Student: The target is the ErfK/YbiS/YcfS/YnhG family protein from Catenulispora: MTGRVICIDMETRTLLWVVDGKPQYGMDVRFGDENNPTRKGKFDITLKMEHCISTIYHTSMPDAMFFSGGEAVHFSIDFATYGYAHHSHGCVNVRDRAAVAKLFADTKLGDGVVVY

The starting nanobody, numbered sequentially along its chain, is: QVQLQESGGGLVQAGSSLRLACAATGSISSFVLLGWYRQAPGKQRGMVAIILRRGVTDYADSVKGRFTISRDNAKNTVYLQMNSLKPEDTATYYCHAARLPRGGAVLPVEEYWGQGTQVTVSS

Computed backbone of the complex, before any changes:
């Protein structure tokens, strides 16, 4: 976790960007439901796609930062619109487009992701 | 306002152990990150260890395997167990806490710092 890590707290539904142990900023997130649970664990960003569309769910995934198979941190218009009344299909949704764009700009491949 | 107070510092011989404590005047369960930093004379303040709400930890490479951070939410206290101390560990140690207040699209981090406790390791 040294250096650069995205810390995702599933209880508070918040994401925290941490650099060299120093917290930088945070944002609201939401997760999958019991049918498509978001995986907990320690991961790395493996792929970044500014413009991504899920071929399975036919949904836009702006500023996608993939960390676990097909699971990514990305902007969700559904989360921006419906909040916590809906769930993702396992991805970590961000409801603030500008916040996720900032995170996308600040992160690099290999940066840590901890979901807990 | 949360206040943090460190204790447990002192002068010890190389190879010794010390346990630092950081007591908070409020609940620490709401903090997203708690940590210990240190600063030696002429050096920049650097991270030693951090701990997240549910016990996820990380350490500076120079202290891995020797130092352990822990938290006790019931006592509102954060600890740093320092084993196998070296002269290079000599520094002022500062307790640090951070939380995300409600509001805003980007949630600003609120940070709190203790006054510091001196650790001096003699050879």
């Amino acid at each position: 976790m040294t250096g650069r890590v995205i810390c995702i707290d599933m209880e508070t539904r918040t994401l925290l960007w941490v650099v060299d142990g120093k917290p930088q900023y945070g944002m609201d997130v939401r997760f999958g439901d019991e049918n498509n649970p978001t995986r907990k664990g320690k991961f790395d960003i493996t792929l970044k796609m500014e413009h991504c569309i899920s071929t399975i769910y036919h949904t836009s995934m702006p500023d996608a930062m993939f960390f676990s198979g097909g699971e990514a941190v990305h902007f969700s218009i559904d989360f921006a619109t419906y909040g916590y009344a809906h769930h993702s299909h396992g991805c970590v949704n961000v409801r603030d487009r500008a916040a996720v764009a900032k995170l996308f700009a600040d992160t690099k491949l290999g940066d840590g992701v901890v979901v807990y | 306002q949360v206040q943090l107070q460190e204790s447990g510092g002192g002068l010890v011989q190389a190879g010794s152990s010390l346990r630092l404590a950081c007591a908070a005047t409020g609940s620490i369960s709401s903090f997203v990150l708690l940590g210990w930093y240190r600063q030696a004379p002429g050096k920049q303040r650097g991270m030693v260890a951090i701990i997240l709400r549910r016990g996820v930890t990380d350490y500076a490479d120079s202290v891995k395997g020797r130092f352990t951070i822990s938290r006790d939410n019931a006592k509102n206290t954060v600890y740093l167990q320092m084993n196998s101390l070296k002269p290079e560990d000599t520094a002022t140690y500062y307790c640090h806490a951070a939380r995300l207040p409600r509001g805003g699209a980007v949630l600003p981090v609120e940070e709190y710092w203790g006054q510091g406790t001196q650790v001096t390791v003699s050879s």

Tutor: Every structure and outcome here comes from computational prediction rather than measurement.

Student: Before I put Arg54→Lys on the order sheet, is it predicted to hurt binding?

Tutor: No, it is predicted to help. In CDR2, Arg54 forms salt bridges with the target's Asp9 and Glu11 and a hydrogen bond to its Tyr116 backbone. Lysine gives up the Asp9 bridge and the hydrogen bond but keeps its contacts with Glu11 and Tyr116, while the binder's Arg53 now also rests against Glu11. Perhaps the smaller charged group leaves its neighbour more room. This variant becomes the template.

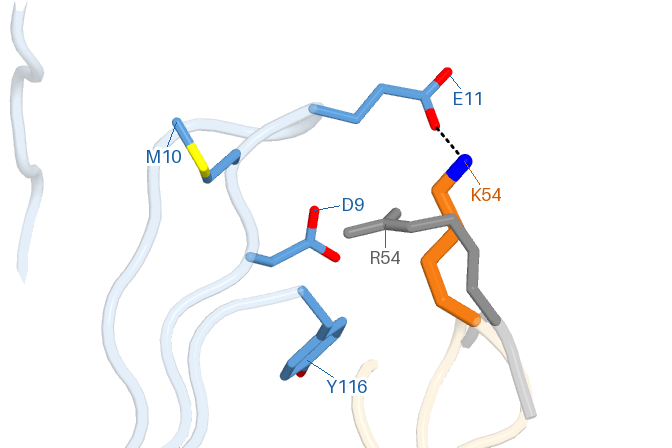
Arg54→Lys, with the old side chain in gray, the new one in orange, and the target's Asp9, Glu11 and Tyr116 in blue. In every panel, a dashed line is a polar contact in that particular model; some don't hold up in repeat predictions, and the text doesn't count them.

Student: I need a binder at least as good as the template. Is Leu52→Met expected to clear that bar?

Tutor: No, it falls short in the prediction. Leu52, in CDR2, sits against the target's Met1, Cys7 and Tyr116. Methionine keeps the latter two but loses Met1, and its flexible chain may fit less snugly. Leucine stays.

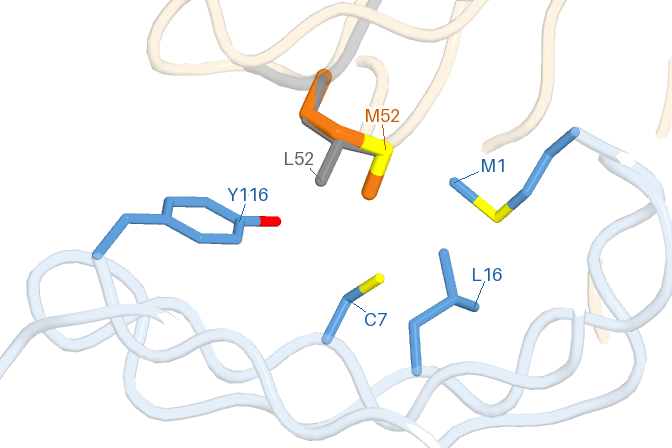
Leu52→Met beside the target's Met1, Cys7 and Tyr116.

Student: Is the variant with Val32→Ala and Val106→Ile predicted to bind worse than the template?

Tutor: No, better, and both mutations are carried forward. In CDR1, alanine only grazes the target's Leu16, where valine made firm contact. In CDR3, isoleucine meets the same target residues as valine, Tyr25 and the helix residue Ala99, and may fill that space more fully. This variant alone cannot divide the credit.

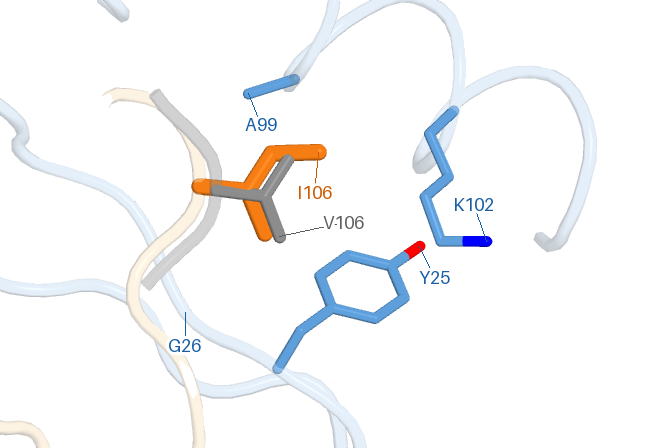
Val106→Ile near the target's Tyr25, Ala99 and Lys102.

Student: Sort Glu110→Gln into one of three predicted bins: stronger binder, weaker binder, or no change.

Tutor: No change to speak of. Neither side chain at this CDR3 position has lasting contact with the target, so removing the charge probably matters little. The template stands.

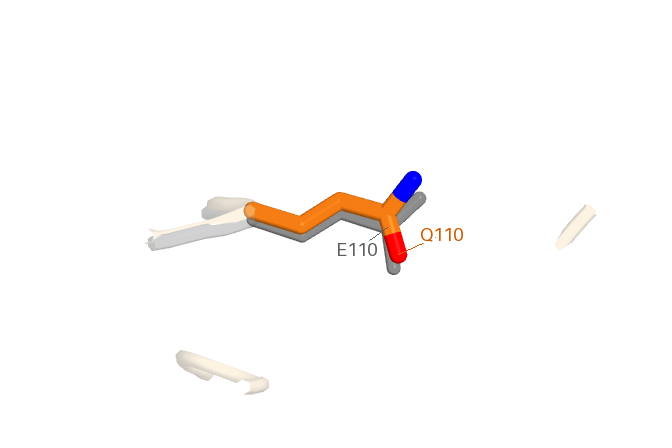
Glu110→Gln, with no target residue close enough to be drawn.

Student: Before I order Arg53→Phe, should I expect it to hurt binding?

Tutor: Yes, predicted binding suffers badly. Arg53, in CDR2, pairs its positive charge with the target's Asp9 and Glu11 and lies against Thr12. Phenylalanine merely leans on Glu11. A neutral ring cannot form salt bridges, which likely explains the drop. Arginine stays.

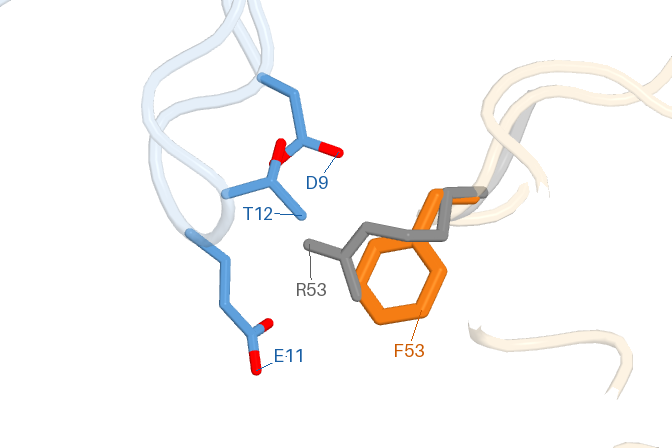
Arg53→Phe facing the target's Asp9, Glu11 and Thr12.

Student: Is Glu111→Arg expected to be at least as good as the template?

Tutor: Yes, it roughly matches it in the prediction. Glu111, in CDR3, only brushes the target's Pro23. Arginine makes a hydrogen bond to that proline's backbone, but the binder's His96 loses its own contact with Pro23. The effects may cancel, and the mutation is not kept.

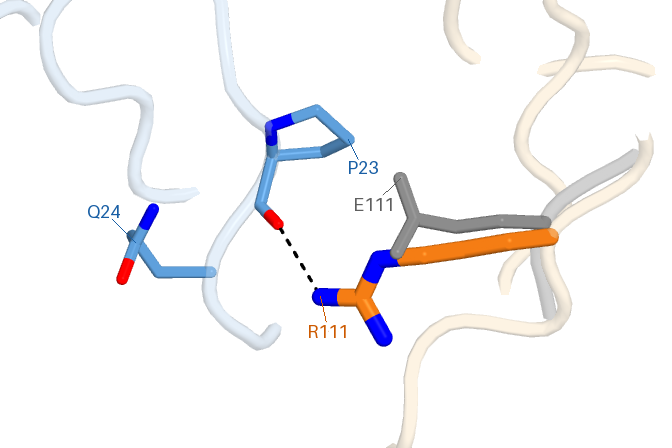
Arg-for-Glu at position 111 (Glu111→Arg) near the target's Pro23 and Gln24.

Student: Does Ser30→Asp make a worse binder in the predictions?

Tutor: No, an equivalent one. This CDR1 position stays clear of the target with either residue. The binder's Arg102 is no longer close to the target's similarly charged Arg95, but that brings no evident benefit. Serine stays.

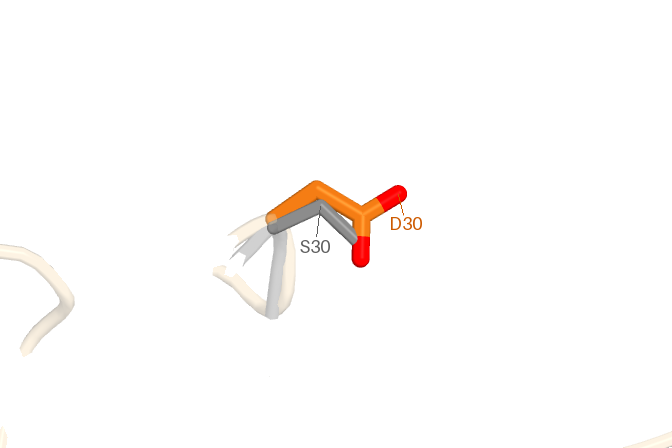
Ser30→Asp, with no target residue near enough to appear.

Student: Which predicted bin takes Ile50→Ala with Leu52→Pro: stronger, weaker, or no change?

Tutor: Weaker. In CDR2, Ile50 reaches the target's Gly21, and alanine does not. Proline keeps Leu52's contact with the target's Tyr116 but loses Cys7. The binder's Leu33 and Val56 also slip away from the target's Val18 and Tyr116, respectively. Shorter side chains plausibly loosen this hydrophobic cluster, and proline may strain the backbone. Neither is kept.

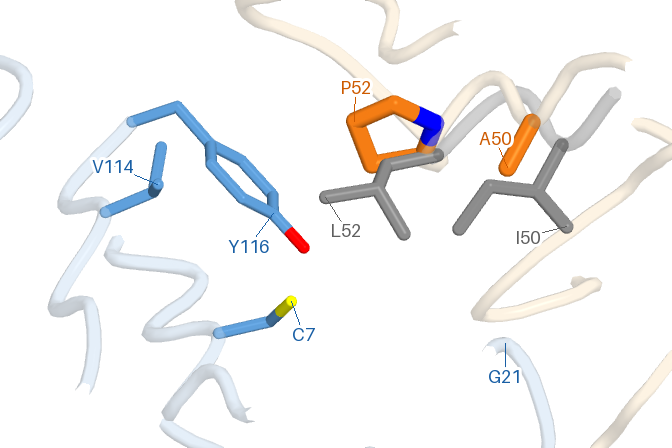
Ile50→Ala and Leu52→Pro with the target's Cys7, Gly21 and Tyr116.

Student: Suppose Ile106→Pro goes on the order sheet. Is it expected to hurt binding?

Tutor: Yes, modelled binding suffers. Isoleucine spans the target's Tyr25 and Ala99, whereas proline touches only Tyr25. Its compact ring seems unable to reach the helix, and it also restricts the CDR3 backbone. Isoleucine stays.

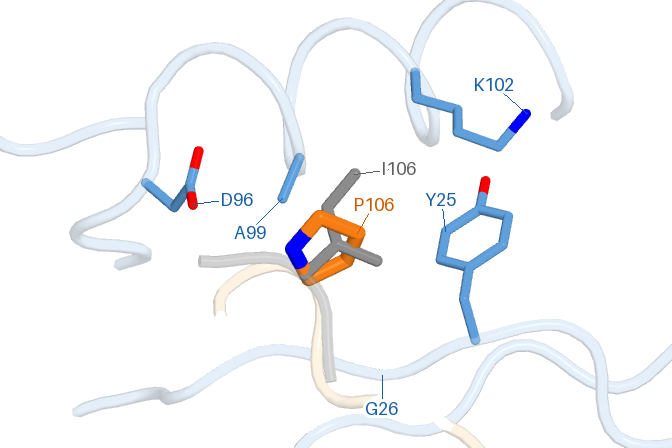
Ile106→Pro by the target's Tyr25 and Ala99.

Student: Is a variant with Leu34→Met, Pro101→Ile, Ala105→Gly and Glu110→Gln predicted to clear the template's bar?

Tutor: Yes, and to surpass it, so this becomes the template. Binder positions 34, in CDR1, and 101 and 110, in CDR3, have no persistent target contact before or after. Ala105 rests on the target's Asp96, while glycine lightly skims Gly26, Met27, Asp96 and Ala99. The binder's Leu100 gains contact with the target's Thr14. Removing a proline and adding a glycine might let CDR3 settle better, but no single mutation can be credited, and Glu110→Gln alone is neutral.

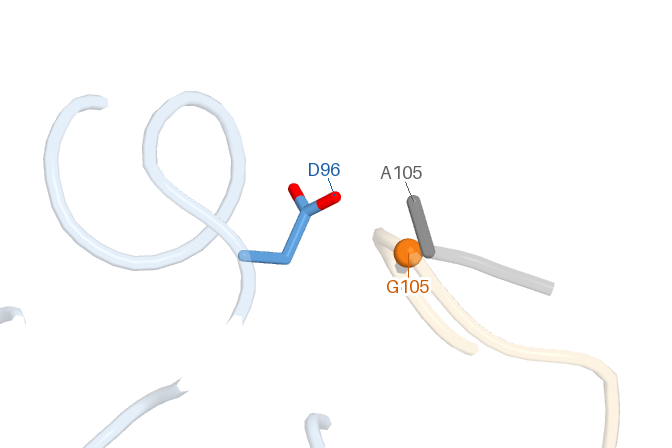
Ala105→Gly next to the target's Asp96.

Student: Is Leu107→Gly computed to bind worse than this template?

Tutor: Yes, it is worse. This CDR3 residue makes a backbone-to-backbone hydrogen bond with the target's Gly26, which glycine preserves. What goes is leucine's packing against the target's Gly26 and Met27, along with binder Leu100's contact with target Leu16. The binder's Arg102 gains hydrogen bonds but also approaches the target's positive Arg95. The leucine side chain appears to matter beyond the backbone pairing, and it stays.

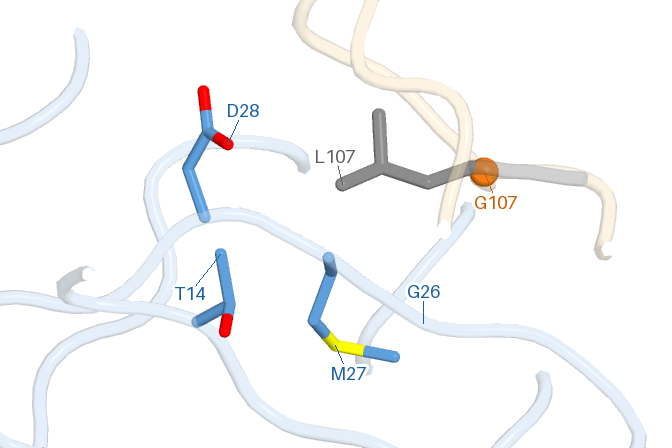
Leu107→Gly alongside the target's Gly26 and Met27.

Student: Sort Leu33→Phe with Ala98→Lys by predicted binding: stronger, weaker, or unchanged.

Tutor: Much weaker. Leu33, in CDR1, lies on the target's Leu16 and Val18, while phenylalanine shifts to Gly21 and Pro23. In CDR3, lysine touches the target's Pro23 as alanine does. However, the binder's Met47 and Ile50 lose the target's Gly21, and His96 loses Pro23. The added bulk may push these neighbours away, though either mutation could be responsible. The template stands.

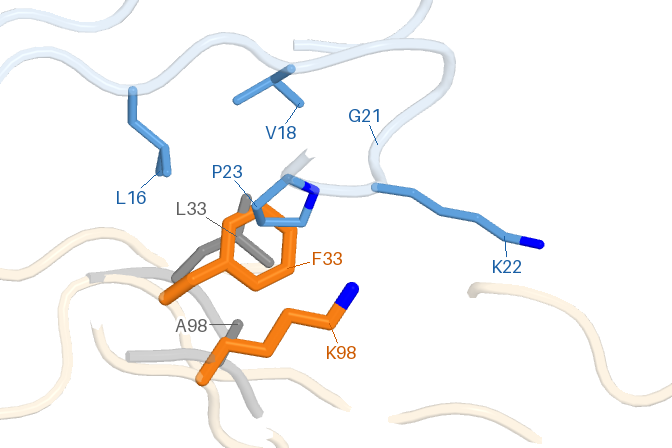
Leu33→Phe and Ala98→Lys with the target's Leu16, Val18, Gly21 and Pro23.

Student: Before I order Ile50→Ser, Arg53→Asn, Lys54→Met and Leu100→Ser together, are they predicted to hurt binding?

Tutor: Yes, severely. Ser50 still touches the target's Gly21, but Asn53 and Met54 give up the salt bridges to its Asp9 and Glu11. Both lie against the target's Tyr116, with Met54 also reaching Gly41, Lys42 and Val114. In CDR3, Leu100 covers the target's Thr14, Leu16 and Gly26, whereas serine keeps only Leu16. The binder's Tyr37 also loses its hydrogen bond to Gly21. Losing both charge pairing and hydrophobic cover probably outweighs the new contacts. None is kept.

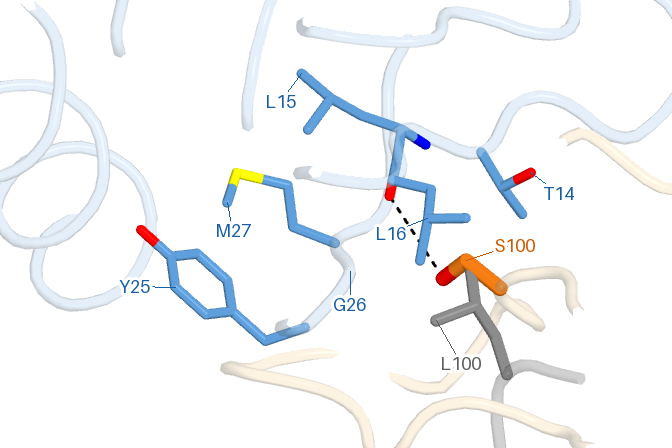
Leu100→Ser near the target's Thr14, Leu16 and Gly26.

Student: Is the combination of Leu33→Phe, Leu52→Ile, Asp58→Asn and Gly105→Arg expected to at least match the template?

Tutor: No, it is predicted to fall far short. Here Phe33 keeps the target's Leu16 and Val18 and adds Gly21 and Pro23. Ile52 retains the target's Cys7 and Tyr116, Asn58 in CDR2 retains Met1, and Arg105 gains a salt bridge with Asp96. Those contacts alone don't explain the result. One clue is that the binder's Met47 and Ile50 again lose Gly21, possibly crowded out by phenylalanine. The template stands.

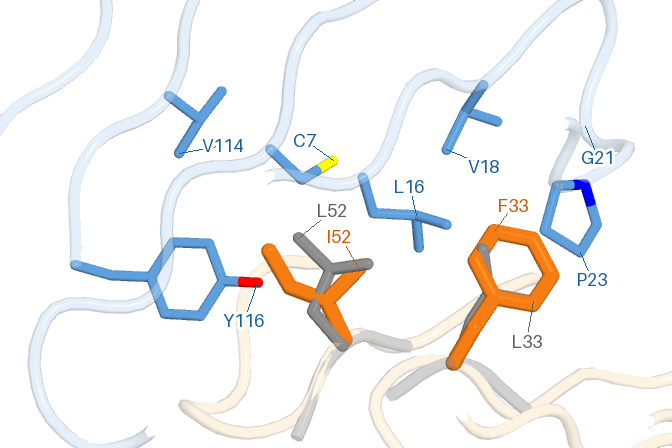
Leu33→Phe and Leu52→Ile with the target's Cys7, Leu16, Val18, Gly21, Pro23 and Tyr116.

Student: Is the variant with Leu33→Arg, Ile50→Leu, Leu52→Ile and Ala98→Gly a worse binder in the predictions?

Tutor: Yes, far worse. Arg33 hydrogen-bonds to the target's Gly21 backbone and touches Pro23, but abandons Leu16 and Val18, nonpolar residues that offer a charge nothing. Leu50 keeps the target's Gly21, Ile52 loses Cys7, and Gly98 loses Pro23. The binder's Met47 and Val109 also lose contacts. Thinner hydrophobic packing is a likely cause, though no one mutation can be blamed. All are dropped.

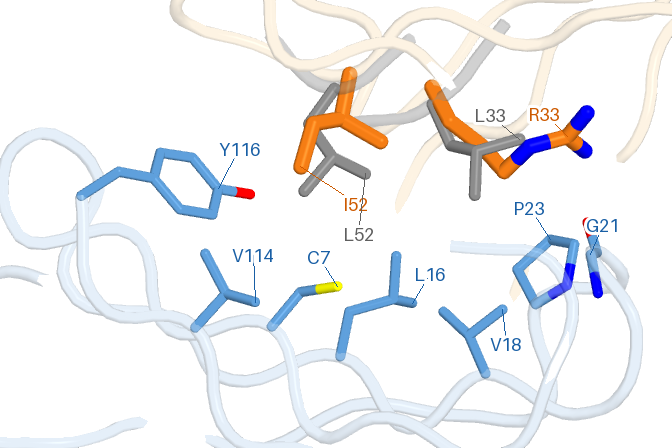
Leu33→Arg and Leu52→Ile with the target's Cys7, Leu16, Val18, Gly21, Pro23 and Tyr116.

Student: Which predicted bin takes Ala32→Val: stronger, weaker, or no change?

Tutor: Essentially no change, so alanine stays. Valine restores firm contact with the target's Leu16, and the binder's Ile106 picks up the target's Lys102, without a clear benefit. That hints that Val106→Ile supplies the earlier paired gain, although the surrounding sequence now differs.

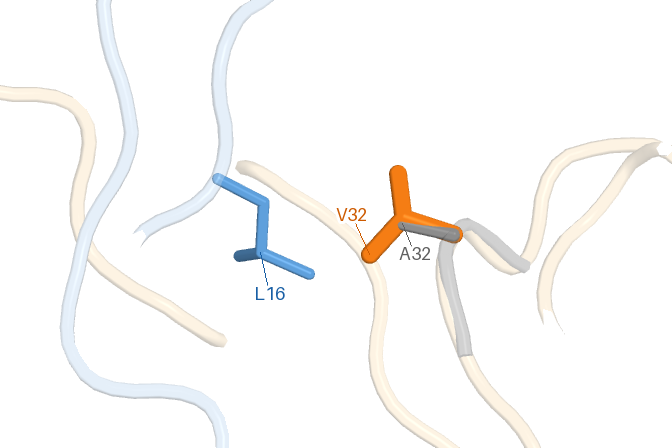
Ala32→Val beside the target's Leu16.

Student: Which design is best overall?

Tutor: The one carrying Val32→Ala, Leu34→Met, Arg54→Lys, Pro101→Ile, Ala105→Gly, Val106→Ile and Glu110→Gln. It is predicted to bind far better than the starting nanobody, and its interface is modelled with confidence.

Its sequence is: QVQLQESGGGLVQAGSSLRLACAATGSISSFALMGWYRQAPGKQRGMVAIILRKGVTDYADSVKGRFTISRDNAKNTVYLQMNSLKPEDTATYYCHAARLIRGGGILPVQEYWGQGTQVTVSS

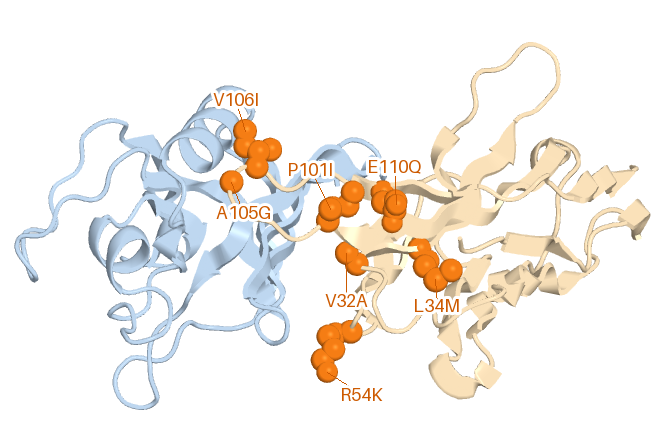
The whole final complex, with the target pale blue, the binder pale orange, and side chains that differ from the start as orange spheres.

Student: What does this target want from a binder?

Tutor: The predictions favor positive charge facing the target's Asp9 and Glu11, with arginine at binder position 53 and lysine at 54. The binder's Arg102 also pairs with the target's Asp28, though that position is never varied.

They also favor medium-sized aliphatic side chains along the target's strands: Leu33 on its Leu16 and Val18, Leu52 on its Cys7 and Tyr116, and Leu100 on its Thr14, Leu16 and Gly26. The binder's Ile106 reaches the target's Tyr25 and Ala99, and Leu107 adds side-chain packing to a backbone bond with Gly26. The binder's Tyr37, Met47 and Ile50 hold the target's loop at Gly21, while His96, Ala98 and Val109 surround its Pro23.

The predictions argue against removing the charge at binder position 53, putting methionine at 52 or proline at 106, and cutting 107 down to glycine. Bulky or charged residues at 33 also look risky, although that evidence comes only from combined mutations. Positions 30, 32, 110 and 111 tolerate the swaps tried, and an extra contact or salt bridge is no guarantee of better predicted binding.